An aspartate on a loop of phosphoribosylpyrophosphate synthetase from Bacteroidota offered a negative charge to a nanobody, in a site that also included tyrosines and aliphatic side chains. All structures and binding outcomes here were estimated by computation, and none was measured.

Target sequence: MVQYNDMVQALKDLRQRGYSMDFSLLPDCLYCASRSLKLKPEDFTVTETHRFESLDSSPDNNAVIYAISSNDSKNKGVLVDAYGTYAEEMTHEMAKKLSAT

Starting nanobody: QVQLQESGGGLVQAGGSLRLSCTTSGFIASIPVLSWFRQAPGEEREFVGEIDTILDKTRYADSVKGRFTISRDNAKNTFYLQMNSLKTEDTAVYYCARNLANRWGVTSLRFYDPWGQGTQVTVSS

Predicted structure:
């Protein structure tokens, strides 16, 4: 698994590796506005998880980047969790999918 | 990768109005949250306002609330910042920036990339 020290570099590299869609978190699905596409928990897999913390950060400076692939492999993108707290902001089904390995 | 370009800055008298544009290299719908910042000389970049294009909602810093309005034109791939009732303290370089987290209320500048190159607004008394 590729390891990154820099969030912006991670996003650039993930895009070059085909994760070109940008997902937004809705309570019960992922949404890609540019494609008008919703992925429900049963429609996607988290293929990579990248965590970023600052030594002097509050929880508000933490970040997690999820690499997402639809189960039909046709749609790949990223979800950026700005505070690392998205598991607390979603349904149980969504949280289970984002924590799966 | 989206690119952002600001335009529309200039010199304006206090009480006047100015409209800034932020043109994107891709479809505007590919930017769920777009934010405006400003930076006066010797200061850190300061949040001005932002638009959530999915929910079609806006919010603003208290210092500009009621005077500034963010809007968009999907056909032109452009976001706008309409600035009314300008004050000398509004003098700054104005930037648009893409919010990487696709949610508003994110205060850390590390979550904004890319940034536009900036456009100078000067409000004279």
């Amino acid at each position: 698994m590729v390891q990154y020290n820099d969030m912006v570099q991670a996003l650039k590299d993930l895009r070059q590796r085909g994760y070109s869609m940008d997902f937004s978190l809705l309570p019960d699905c992922l949404y890609c506005a540019s494609r008008s596409l919703k992925l429900k928990p049963e429609d996607f897999t988290v293929t990579e998880t990248h965590r970023f913390e600052s030594l002097d950060s509050s929880p508000d400076n933490n970040a997690v980047i999820y690499a997402i692939s639809s189960n039909d492999s046709k749609n790949k993108g990223v979800l950026v969790d700005a505070y690392g707290t998205y598991a607390e902001e979603m349904t149980h089904e969504m949280a289970k999918k984002l924590s799966a390995t | 990768q989206v690119q952002l370009q600001e335009s529309g800055g200039g010199l304006v008298q206090a009480g006047g109005s100015l409209r800034l544009s932020c043109t994107t290299s891709g479809f505007i719908a590919s930017i769920p949250v777009l934010s405006w910042f400003r930076q006066a000389p010797g200061e850190e970049r300061e949040f001005v306002g932002e638009i959530d294009t999915i929910l079609d909602k806006t919010r603003y810093a208290d210092s500009v609330k009621g005077r500034f309005t963010i809007s968009r034109d999907n056909a032109k791939n452009t976001f706008y910042l309409q600035m009314n009732s300008l004050k000398t303290e509004d003098t700054a370089v104005y930037y648009c920036a893409r919010n990487l987290a696709n949610r508003w209320g994110v205060t850390s500048l590390r979550f904004y990339d890319p940034w536009g190159q900036g456009t100078q607004v000067t409000v004279s008394s």

Numbering runs sequentially along each chain, not by an antibody scheme, and residues belong to the nanobody unless marked as the target's. The starting design served as the first lead.

The first mutant combined S30K in CDR1 with F111Y in CDR3. S30 had grazed target D22 and S34, while F111 had packed against target M7, A63 and A82. The pair weakened predicted binding. No reliable pose emerged, though an added hydroxyl may have suited that nonpolar patch poorly.

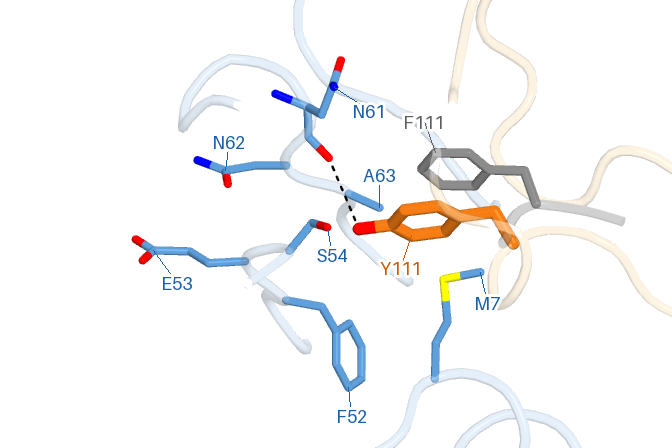
F111Y near target M7, F52 and A63, with the old side chain gray, the new one orange and target residues blue. Throughout, dashed lines are the polar contacts of just the one model drawn; only those that persist from model to model count as bonds in the text.

Next, F111Y was paired with A29V, at a CDR1 alanine that had brushed target A33 and S34. This yielded a binder expected to grip less firmly than the current lead. It could not be placed with confidence. Suspicion fell on the shared tyrosine, although it was never tested alone.

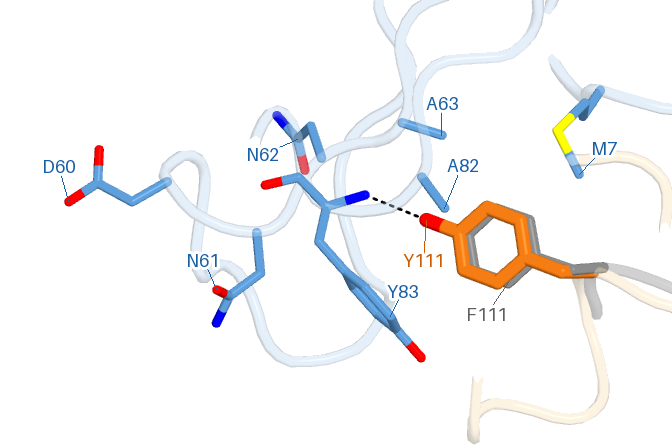
F111Y beside target M7, A63 and A82.

S30N and F111D changed the serine near target S34 and the ring against target M7, A63 and A82. With both in place, predicted binding fell. The pose was uncertain, but burying a carboxylate among nonpolar groups would probably be costly.

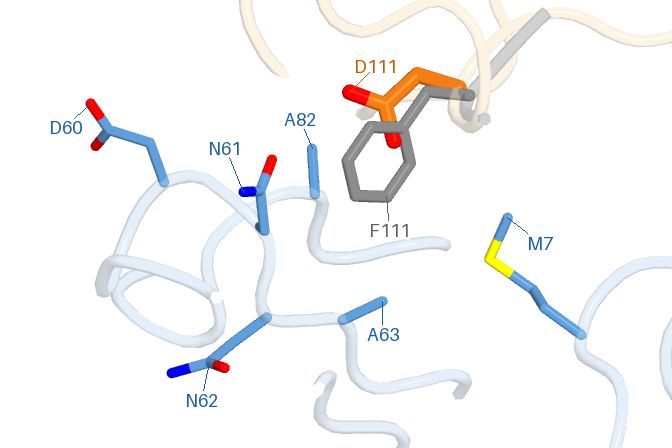
F111D, overlaid on the earlier design's pose, near target M7, A63 and A82.

F111V shrank the same ring to a branched side chain, while G105Y enlarged a CDR3 glycine that had skimmed target Y83. Together they weakened modelled binding. Without a dependable pose, lost packing could not be told apart from crowding of the loop.

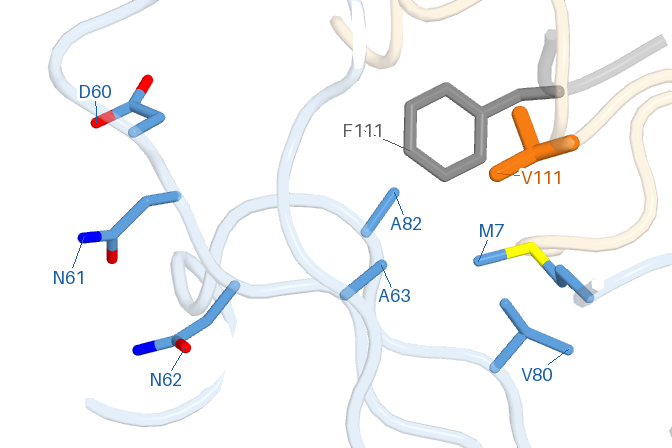
F111V among target M7, A63, V80 and A82.

N102S and R103L altered CDR3 neighbours. N102 had hydrogen-bonded to the backbone of target F23 and rested on target S24; R103 had lain against target Y86 and formed a salt bridge with target E89. The mutant was predicted to hold less firmly. Its contacts were unresolved, but leucine could not have kept the salt bridge, a plausible cost.

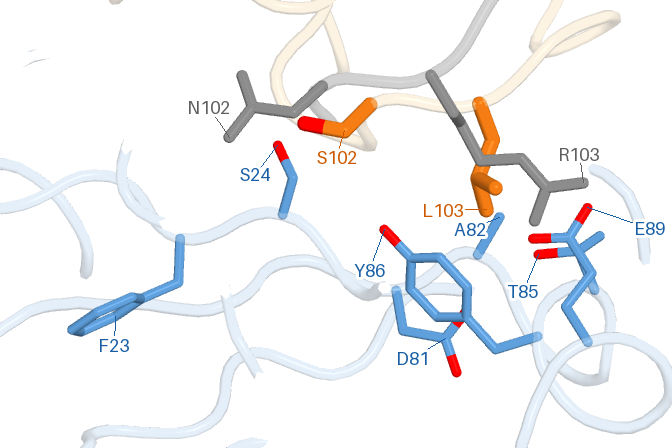
N102S and R103L with target F23, S24, Y86 and E89.

S30D, R98K and S108G came together. In CDR3, R98 had packed and formed a salt bridge with target D22, and S108 had grazed target N61; S30 had lain near target D22 and S34. With these in place, computed binding rose, and the mutant became the current lead. K98 kept the salt bridge, D30 and G108 stayed peripheral, and A29 settled against target S34. Lysine apparently sufficed to pair with the aspartate, but no single mutation could be credited.

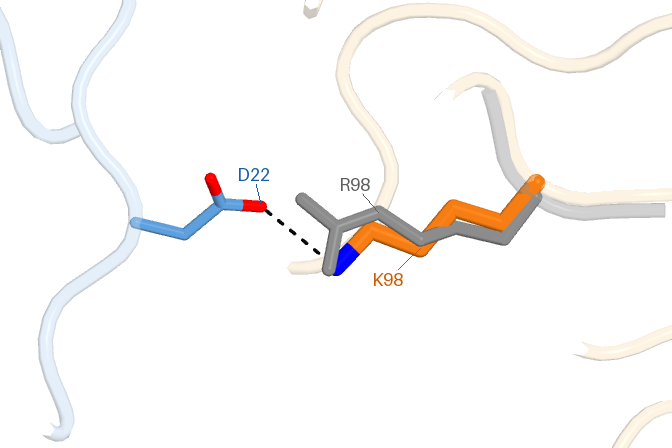
R98K beside target D22.

In CDR1, A29V changed the residue resting on target S34, and P32Y replaced a proline that had scarcely reached target S24. They left predicted binding about unchanged and were not kept. Y32 hydrogen-bonded to the backbones of target D22 and A33 and packed against target D22, S24, Y31 and A33, while V29 only brushed target A33. The added contacts did not explain the flat result.

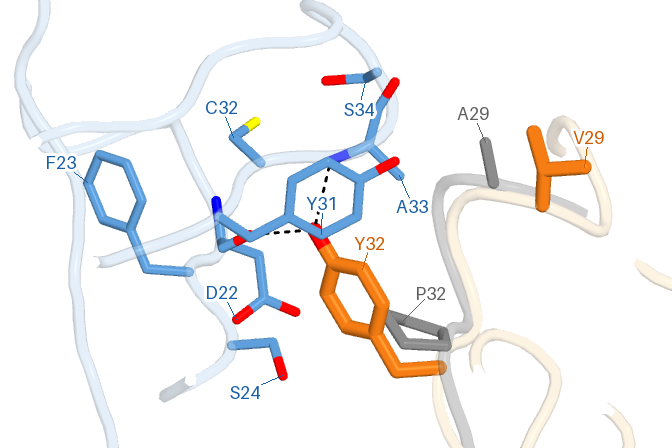
P32Y and A29V with target D22, S24, Y31, A33 and S34.

A29M, I54W and G108D enlarged three residues: A29 on target S34, I54 of CDR2 on target Y31, and G108 near target N61. They yielded a binder expected to grip far less firmly than the current lead. No convincing pose was found; excess bulk at position 54 was one possible cause.

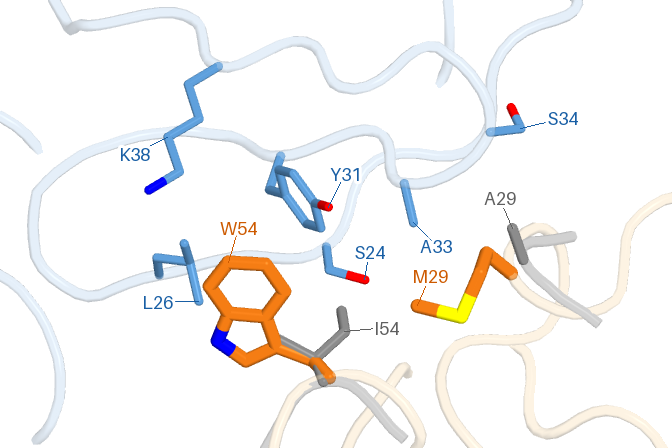
I54W and A29M near target L26, Y31, A33 and S34.

I54L reshaped the side chain on target Y31, and A101G trimmed a CDR3 residue whose backbone had hydrogen-bonded to target Y86. With both in place, predicted binding fell sharply. The complex could not be modelled reliably. Altered branching may have spoiled the fit, or glycine may have loosened the loop.

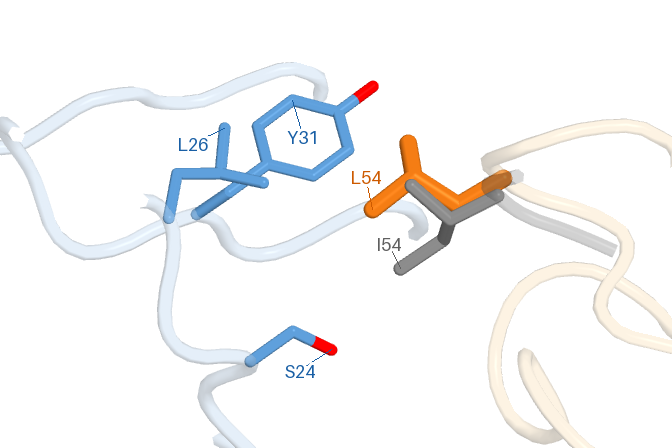
I54L beside target S24, L26 and Y31.

A29L lengthened the side chain on target S34, and W104L replaced a CDR3 tryptophan with no steady target contact. The pair greatly strengthened predicted binding and was carried forward. L29 covered target A33 and S34, and F27 also reached target S34, while L104 remained without a stable partner. Better CDR1 packing may have helped, as may an indirect effect of removing the tryptophan.

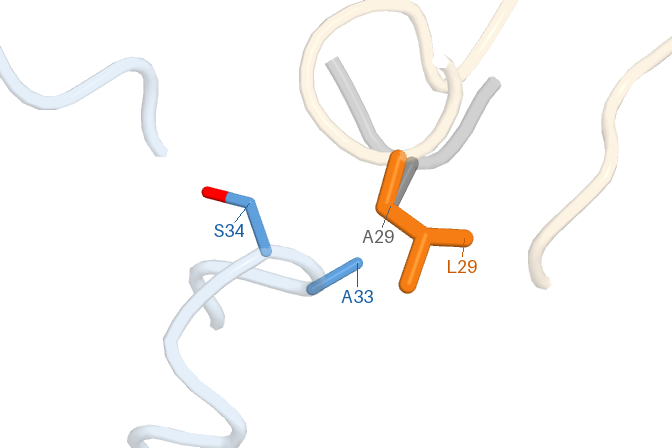
A29L with target A33 and S34.

L29S then changed that leucine on target A33 and S34, alongside L55R at a CDR2 position lacking any lasting contact. The resulting binder was predicted to grip more firmly and became the current lead. S29 retained both contacts, and R55 hydrogen-bonded to the backbone of target L25. That bond perhaps helped offset the losses: F27 packing and a D30 hydrogen bond at target S34, and the R103 salt bridge to target E89.

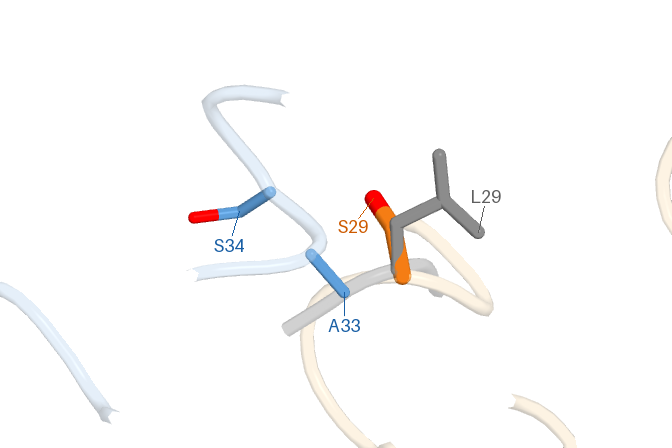
L29S with target A33 and S34.

A101L replaced the alanine bonded to target Y86, and G108N a glycine skimming target D60 and N61. With these in place, computed binding stayed roughly level, and the current lead stood. L101 packed against target V80 and D81, N108 hydrogen-bonded to target N61, and N102 to target S24. Losses may have cancelled these gains, including the bond to target Y86, the R103 bond to target A82 and some packing by I54 and F111.

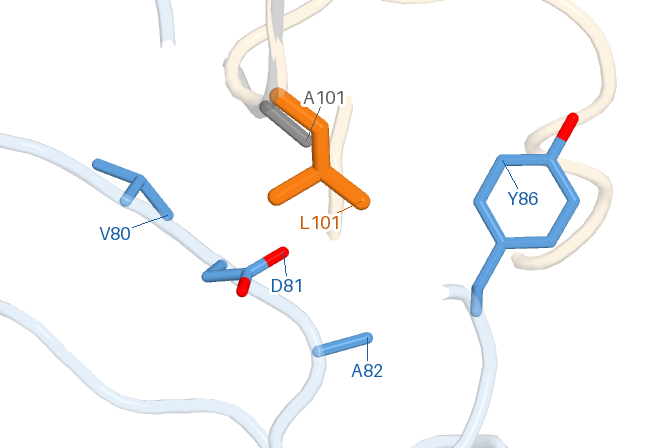
A101L among target V80, D81, A82 and Y86.

I54F and R103T followed. I54 had rested on target Y31 and A33, while R103 had hydrogen-bonded to target T85 and the target A82 backbone and lain along target T85 and Y86. The mutations weakened predicted binding. F54 touched target L26 and Y31, and T103 kept only target Y86, probably being too short to make arginine's bonds.

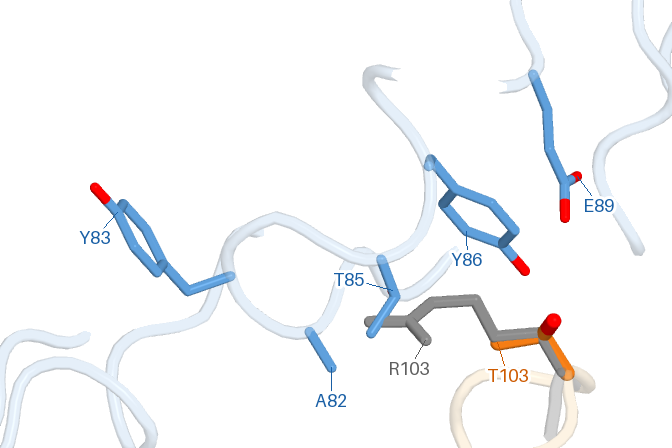
R103T near target A82, T85 and Y86.

R103H changed the same arginine, together with L100W at a CDR3 leucine lying on target L11. This yielded a binder modelled to grip far less firmly. W100 reached target L11 and V80, and H103 hydrogen-bonded to target E89 and the target T85 backbone. Despite new polar contacts elsewhere, the bond to target A82 disappeared, as did some packing by S29, I54 and D113. The bulky tryptophan may have shifted the interface.

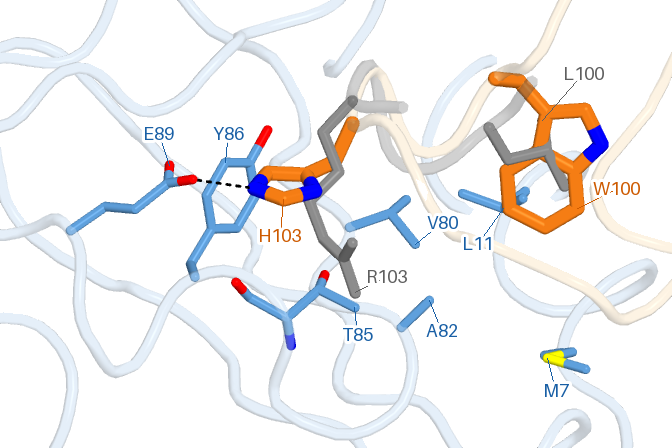
R103H and L100W with target L11, V80, T85, Y86 and E89.

S29F put a ring where serine had met target A33 and S34. N102G removed a side chain that had hydrogen-bonded to target D22 and the target F23 backbone. With both in place, predicted binding fell steeply. F29 kept the same partners, whereas G102 merely grazed target S24, making the missing asparagine bonds the likelier cause.

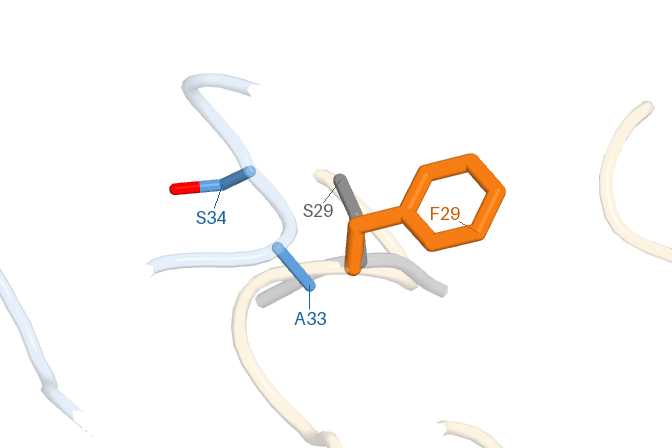
S29F beside target A33 and S34.

N102Y enlarged that asparagine, and V106A shortened a CDR3 valine seated on target A82. They greatly weakened computed binding. Y102 still bonded to target D22 but not to the target F23 backbone, A106 had no steady contact, and I54, R110 and F111 each lost some packing. Both the backbone bond and the valine's nonpolar contact may have mattered.

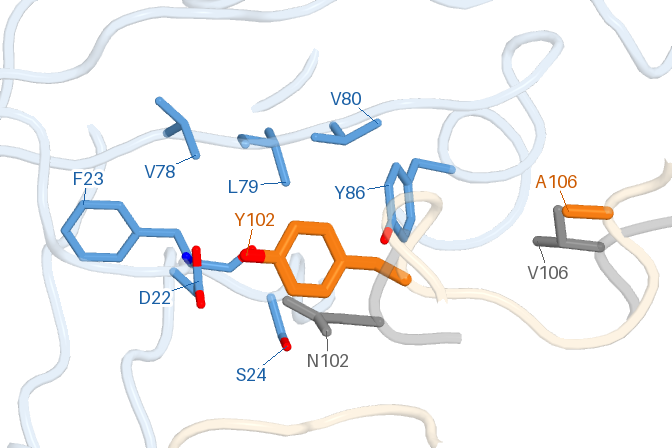
N102Y and V106A near target D22, F23, S24 and V80.

I54R placed a charge where isoleucine had met target Y31 and A33. It came with G105S, at a glycine without steady contact, and T107L, at a CDR3 threonine brushing target D60. The mutant was expected to hold far less firmly. No trustworthy pose resulted, but the outcome fitted a preference for isoleucine's shape at position 54.

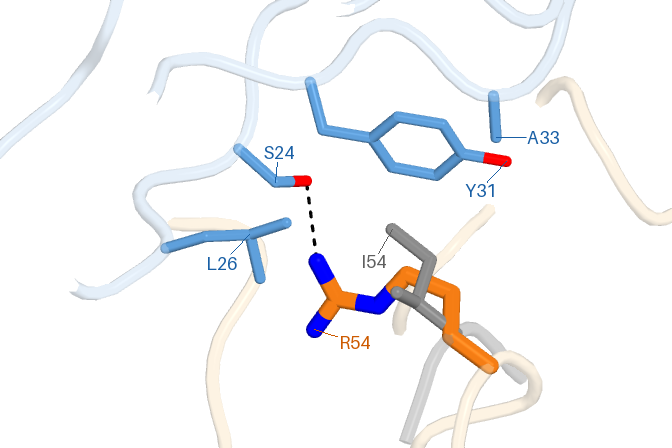
I54R among target L26, Y31 and A33.

A101V changed the alanine bonded to target Y86, and F111N replaced the ring that by then lay against target M7, N61, A63, V80 and A82. With the pair in place, predicted binding stayed about level, and the current lead was retained. V101 packed against target V80 and D81, N111 hardly reached target M7, and R103 traded its hydrogen bonds for a salt bridge to target E89. The new contacts may have compensated for the ring, which appeared dispensable in this setting.

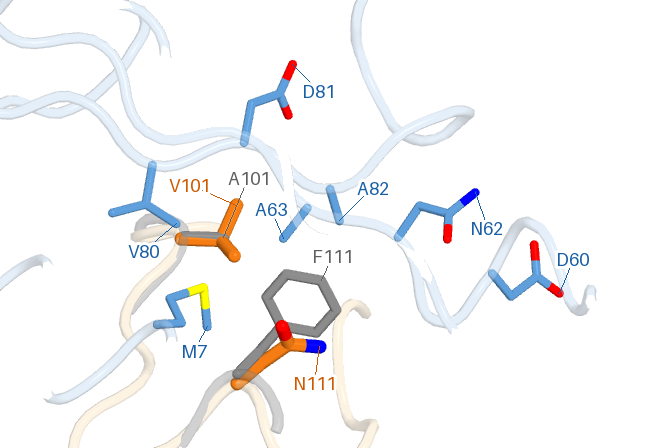
F111N and A101V with target M7, A63, V80, D81 and A82.

The best design overall was the mutant produced by L29S and L55R. It differed from the start by A29S, S30D, L55R, R98K, W104L and S108G, had a confidently modelled interface, and was predicted to bind far better.

Final sequence: QVQLQESGGGLVQAGGSLRLSCTTSGFISDIPVLSWFRQAPGEEREFVGEIDTIRDKTRYADSVKGRFTISRDNAKNTFYLQMNSLKTEDTAVYYCAKNLANRLGVTGLRFYDPWGQGTQVTVSS

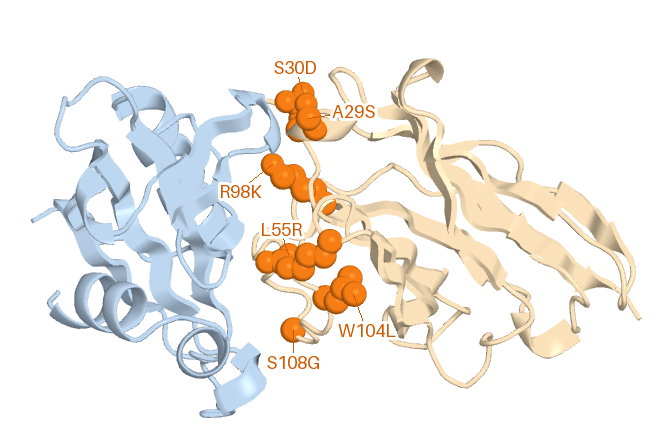
The final complex, with the target pale blue, the nanobody pale orange and side chains that differ from the start as orange spheres.

The predictions favored an interface carried mainly by CDR3, although mutations always came in groups, so preferences at single positions remained inferences. Its polar part used a positive K98 against target D22, N102 bonding to target D22 and the target F23 backbone, and a long R103 reaching target A82, T85 and Y86. Its nonpolar part set L100 on target L11, V106 on target A82 and F111 on the patch around target M7 and A63. Outside CDR3, the models favored I54 on target Y31, R55 donating a hydrogen bond to the target L25 backbone, and serine or leucine at position 29 against target A33 and S34. They disfavored every mutant that replaced I54, N102 or R103, those that enlarged L100 or trimmed V106, and those that changed F111, except when F111N came with new packing from V101.